# Mutating a minibinder against a Sphingobacterium WG repeat protein

The target is a WG repeat-containing protein from Sphingobacterium, or possibly one domain of it.

Target sequence: MGILDDNFHIICQPEYDHIGPFYDGRAWVIKGQKGGFVNSAFRLVIPIEYDCVEAYALGFTRVEKDGEAFYIDVHGKRIQPSDTEIAERRNAIERRNTGFFEFSS

Starting minibinder: SMLYFQAGGRMKPIRLEKYSQGEIERMIRKDLRDLLLYSEEEINEIVAQFRREFAEFRARVAAQ

Backbone model:
């Protein structure tokens, strides 16, 4: 979705099925069964290859690929945060959700 | 057909044709437990919500 005219209905060509919120300059995007991340200019900076994505918090995020969960920084580099950093990130994650499920044909 | 499951900032796209309903429910429960944000009672309520919404979706598709 993007803006193409004065009505603010479209800003960008729709390339993604879903886009998450921006944190740490990154927003997850979904295309088909996979996710990746865009920057604030809506350019893909972390490839669409993950089975599960999360919003960034405290400079890193958790992703899943091929049954394995691991953490990546804002550049997509795999990292191993300390247990303390993981716990602090978890506490920063918003607990409330009202729209757990969306079905599409 | 797709299910987009999101909780605690996490987004998981699930292709419905790939899994049974029971398998999807187990995936939802595991993900919610791993987040450590929900009680078992809350997880049961969220899975019950999934069941209702999935039934509604299947009925809608069948009516087309």

Every structure and every effect on binding described here comes from computation, and none has been measured.

1. L16F + L35N ranks far worse than the starting design, which remains the parent. The binder's Leu16, in a loop, rests against target Phe103, while Leu35 in helix 1 only grazes target Arg90. The variant cannot be placed reliably on the target, so its new contacts are unknown. Phenylalanine may crowd Phe103, or polar asparagine may unsettle the helix.

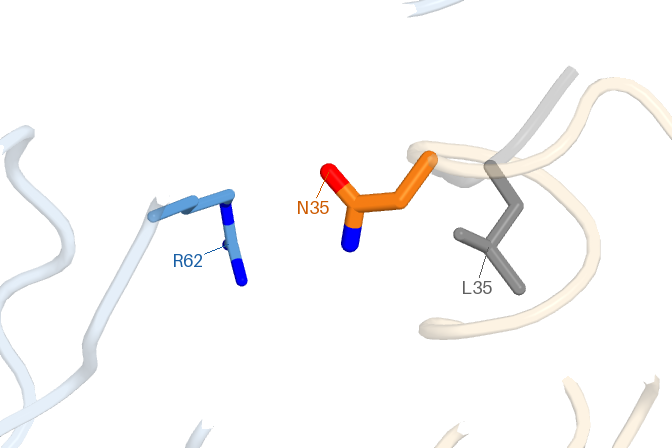
L35N near target Arg62, overlaid on the parent's pose, with the old side chain gray, the new one orange and the target blue. Each close-up shows one of several predicted models, with close polar atoms joined by dashes; the description keeps to bonds found in a majority of the models.

2. Q6V + K12N lowers predicted affinity. In the parent, Gln6 in strand 1 shares a backbone hydrogen bond with target Phe100, and Lys12 in strand 2 lies against target Cys52 and forms a salt bridge with Glu64. The variant's binding mode is uncertain. Valine could keep a backbone bond, but short, neutral asparagine cannot replace the salt bridge, which is one plausible cost.

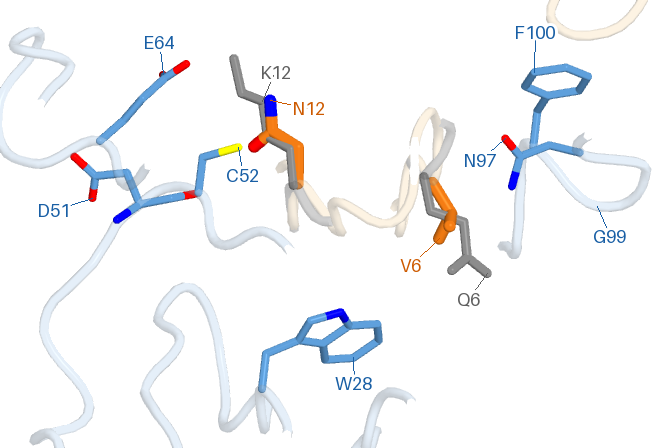
Q6V + K12N on the parent's pose, with target Trp28, Cys52, Glu64 and Phe100.

3. L3K + F5M underperforms badly in silico. Both positions lie in strand 1, where Leu3 meets target Phe101 and Phe103, and Phe5 meets Phe100 and Phe101. No dependable complex emerges for the variant. Putting a charge beside these aromatic rings while removing a ring that faces them probably spoils a hydrophobic cluster.

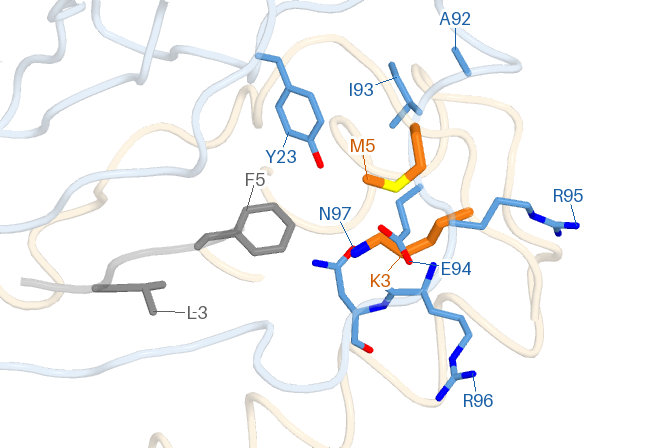
L3K + F5M superimposed on the parent's pose, with target Tyr23 and Ala92 through Asn97.

4. Q49R + F54Y is a far better predicted binder and becomes the parent. In helix 2, Gln49 lay against target Phe101, whereas Arg49 contacts Phe100 and hydrogen-bonds to the backbone of Thr98. Tyr54 keeps the contact that Phe54 had with target Phe103. Elsewhere, the binder's Met11 picks up target Val53, and its Glu42 gains a salt bridge with target Arg95. Arginine's long reach and hydrogen-bonding tip offer an explanation, although neither mutation is tested alone.

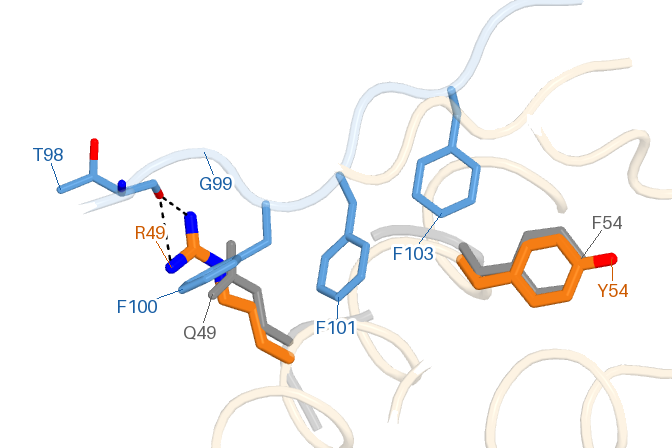
Q49R + F54Y with target Thr98, Gly99, Phe100, Phe101 and Phe103.

5. With L3K + R10E, predicted affinity is much lower. Lysine again replaces the leucine facing target Phe101 and Phe103. Arg10, in strand 2, contacts target Cys52 and forms a salt bridge with Glu54, though it also lies near the like charge of Arg62. The variant's position is unresolved. Glutamate might suit Arg62, but it would be expected to repel Glu54, adding to any harm from Lys3.

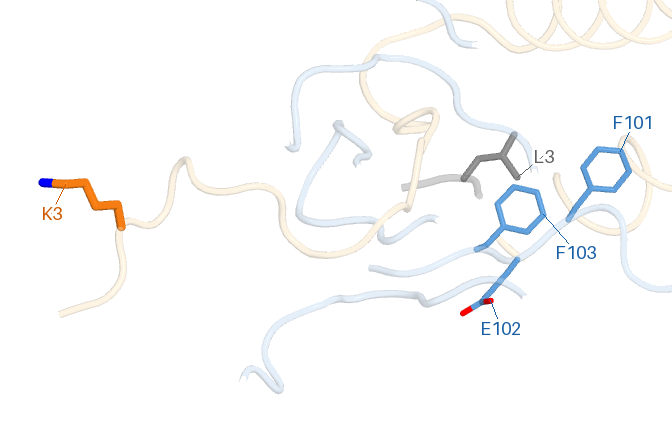
L3K placed on the parent's pose, beside target Phe101, Glu102 and Phe103.

6. S1H + E53Q outperforms the parent in silico and takes its place. At the binder's N-terminus, Ser1 only skimmed target Ser104 and Ser105, while the larger His1 settles against Ser105. In helix 2, Glu53 touched target Phe103, and Gln53 touches Phe101 as well. A neutral amide plausibly suits these rings better than a carboxylate, though the histidine may contribute too. The gain comes despite the binder losing Leu37's backbone hydrogen bond and Glu42's salt bridge, both to target Arg95, and Phe57's contact with Ser105.

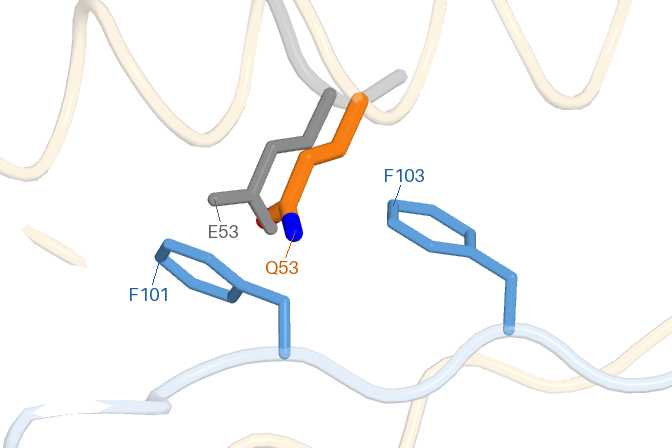
E53Q beside target Phe101 and Phe103.

7. F5L + R15K is computed to be strongly unfavorable. The parent's Phe5 lies against target Phe100 and Phe101, and Arg15 in strand 2 leans on target Gln33. These look like mild substitutions, yet the modelled complex is no longer trustworthy. Leucine keeps the hydrophobicity but lacks a flat aromatic face, and lysine keeps the charge but lacks arginine's broad guanidinium group, so shape may matter at either site.

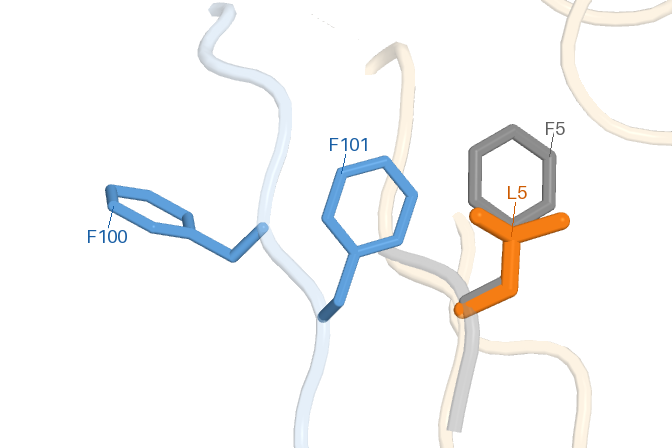
F5L beside target Phe100 and Phe101.

8. P13G + L36Y ranks far below the parent. Pro13 in strand 2 nestles against target Ile30 and Gln33, and Leu36, in the loop after helix 1, touches target Arg90. How the variant sits is unclear. Glycine removes proline's nonpolar ring and loosens the backbone, both likely penalties, while tyrosine may be too bulky for the loop position.

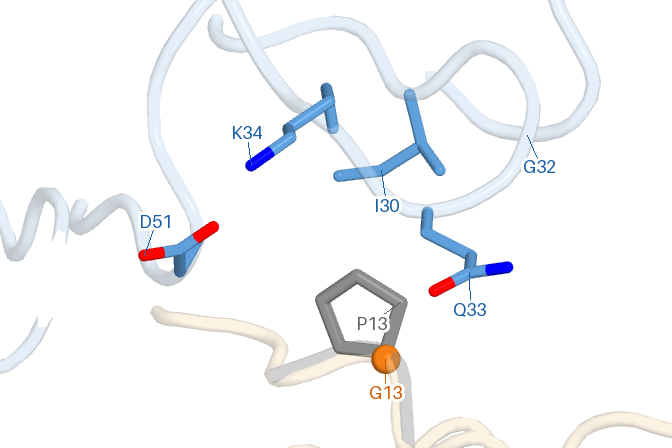
P13G overlaid on the parent's pose, with target Ile30, Gly32, Gln33, Lys34 and Asp51.

9. L3M + R15S makes a much poorer predicted binder. The mutations replace the leucine against target Phe101 and Phe103 and the arginine against Gln33, and leave no reliable binding geometry. Methionine is nonpolar but more flexible than leucine, and serine is probably too short to reach Gln33. Since the two change together, this does not show that position 3 accepts only leucine.

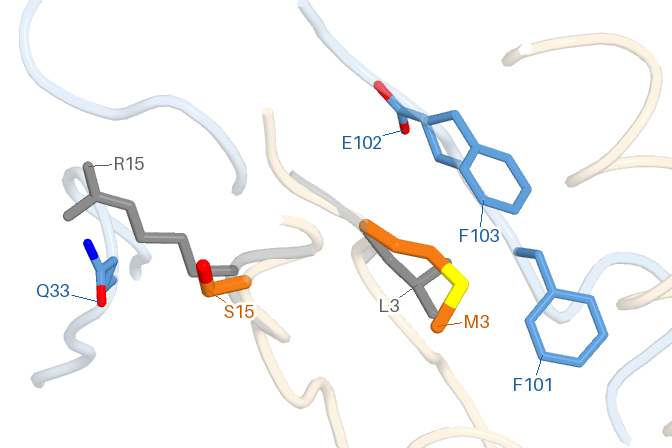
L3M + R15S on the parent's pose, with target Gln33, Phe101, Glu102 and Phe103.

10. Predicted affinity is far lower for Q6V + P13E. In the current parent, Gln6 touches target Trp28 in addition to its backbone bond with Phe100, and the shorter valine may not reach that ring. Glutamate would bring a charge to where Pro13 meets nonpolar target Ile30. The variant's contacts cannot be assigned, but the outcome agrees with the earlier replacements at both positions.

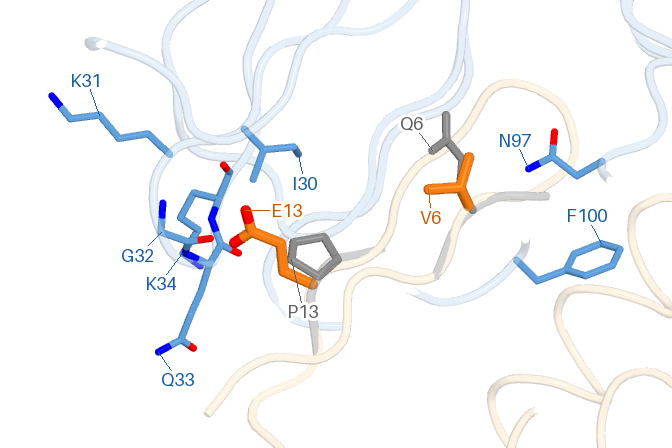
Q6V + P13E superimposed on the parent's pose, with target Ile30 through Lys34, Asn97 and Phe100.

11. M11S + F57L is computed to be highly unfavorable. Met11 in strand 2 spreads across target His18, Trp28, Ile30 and Val53, and bonds to Val53 through its backbone. Phe57 in helix 2 covers target Phe103 and Ser104. The prediction yields no credible arrangement for the variant. Small, polar serine would leave Met11's largely hydrophobic pocket unfilled, and leucine would probably cover less of Phe103.

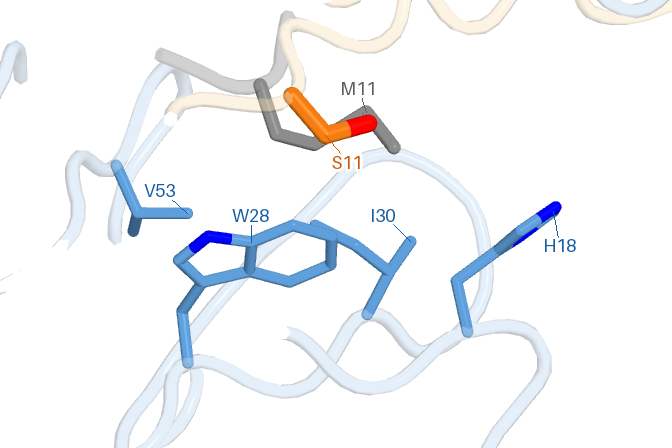
M11S placed on the parent's pose, among target His18, Trp28, Ile30 and Val53.

12. G9V + K12Q falls far behind the parent in silico. Gly9 sits in the turn between the binder's strands and makes a backbone hydrogen bond with target Ala55. Tight turns often need backbone angles that glycine adopts easily and branched valine resists. Glutamine at position 12, like asparagine earlier, lacks the charge to pair with target Glu64. Either could explain the result, as the variant's placement is too uncertain to inspect.

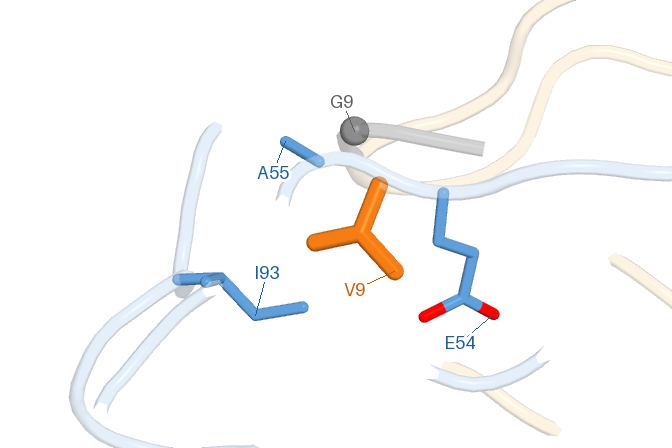
G9V overlaid on the parent's pose, near target Glu54, Ala55 and Ile93.

13. D34S + E42G ranks much worse. Asp34 in helix 1 makes only glancing contact with target Arg90, while Glu42 in helix 2 forms a salt bridge with target Arg96 in this parent. The variant has no well-defined docking position. Both mutations remove negative charge near an arginine-rich stretch of the target, and glycine may also weaken the helix.

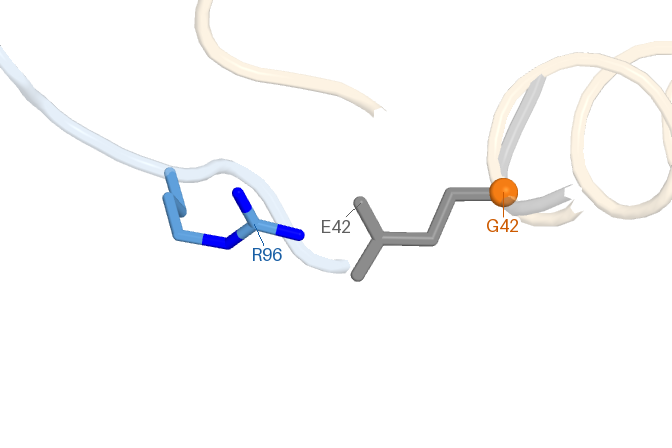
E42G on the parent's pose, beside target Arg96.

14. M2Y + R49T is a far poorer predicted binder. In strand 1, Tyr2 keeps Met2's backbone bond with target Ser104 but loses its contact with Gln33. Thr49 touches target Asn97, giving up arginine's hydrogen bond to Thr98 and contact with Phe100. The binder also moves on the target, separating its Gln6 from Trp28, Gly9 from Ala55 and Arg10 from Cys52. This fits a useful role for Arg49, although the bulky tyrosine could equally drive the movement.

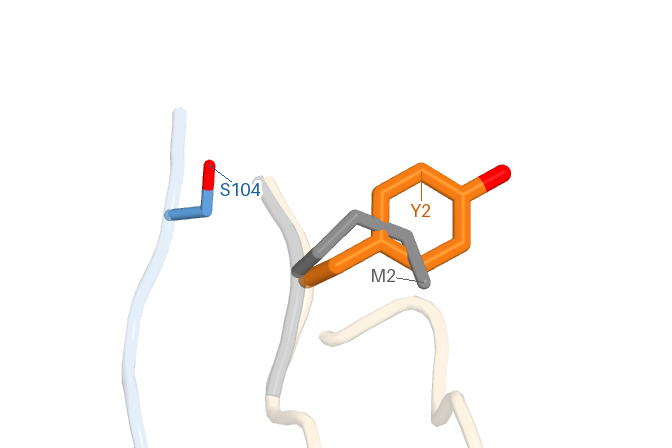
M2Y beside target Ser104, with the parent overlaid on the variant's pose.

15. F5I + L35V gives much lower predicted affinity. Isoleucine replaces the ring facing target Phe100 and Phe101, and valine replaces a leucine at the fringe of target Arg90. Nothing firm can be said about the new contacts. Methionine, leucine and isoleucine at position 5 have each accompanied a large drop, which suggests a need for the aromatic ring. Valine's low helix propensity may add to the cost.

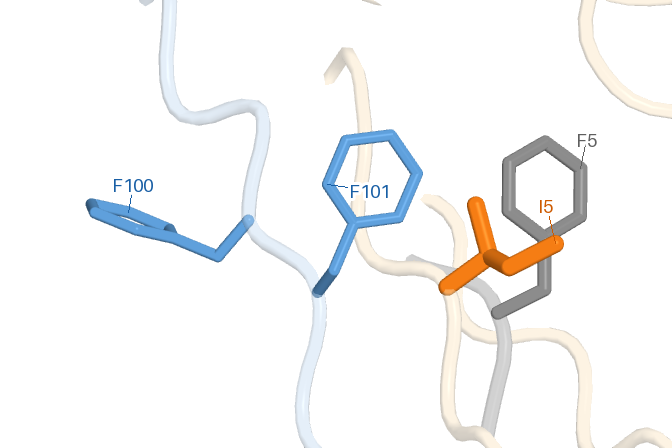
F5I beside target Phe100 and Phe101.

16. K12R + D34E ranks better than the parent and is carried forward. Arg12 preserves lysine's contact with target Cys52 and salt bridge with Glu64, though it comes near positively charged Arg62. Where Asp34 only grazed target Arg90, the longer Glu34 forms a salt bridge with Arg62, perhaps offsetting that repulsion. The binder's Tyr4 loses its packing against target Glu102, Leu36 leaves target Arg90, and Arg10 nears the like charge of Arg90. The new salt bridge may outweigh these costs, but the two mutations cannot be credited separately.

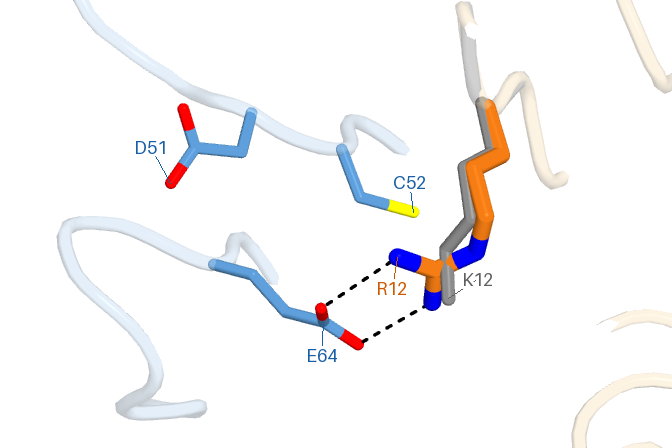
K12R with target Asp51, Cys52 and Glu64.

This last variant is the best overall. It carries S1H + K12R + D34E + Q49R + E53Q + F54Y, has a confidently modelled interface, and ranks far better than the starting design.

Final minibinder: HMLYFQAGGRMRPIRLEKYSQGEIERMIRKDLRELLLYSEEEINEIVARFRRQYAEFRARVAAQ

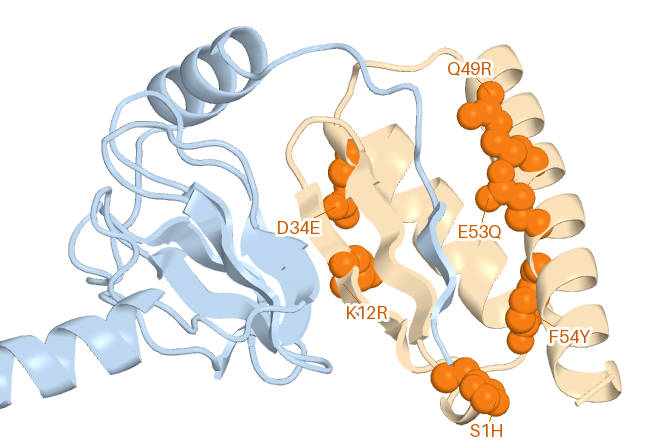
The final complex, with the target pale blue, the binder pale orange and the side chains that differ from the start as orange spheres.

For this target, the predictions favor a hairpin that makes backbone hydrogen bonds on both sides: binder residues 2, 4 and 6 with target Ser104, Glu102 and Phe100, and residues 9 and 11 with target Ala55 and Val53. They also favor covering target Phe100, Phe101 and Phe103 with hydrophobic side chains, notably the binder's Leu3, Phe5, Ile46, Phe50, Tyr54 and Phe57. Neutral Gln53 suits the same patch, and Arg49 extends from it to the backbone of target Thr98. On the other strand, a long nonpolar residue at 11 and proline at 13 fit the target surface around Trp28 and Ile30.

Around these hydrophobic contacts, the preferred charges are positive at binder positions 10 and 12, facing target Glu54 and Glu64, and negative at 34, with enough length to reach target Arg62. Since every mutation is tested with a partner, preferences at single positions remain inferences. With that caution, the predictions argue against a charge at 3, a nonaromatic residue at 5, valine at 6 or 9, a small polar residue at 11, replacing Pro13 or Arg15, and removing the charges at 10, 12 or 42.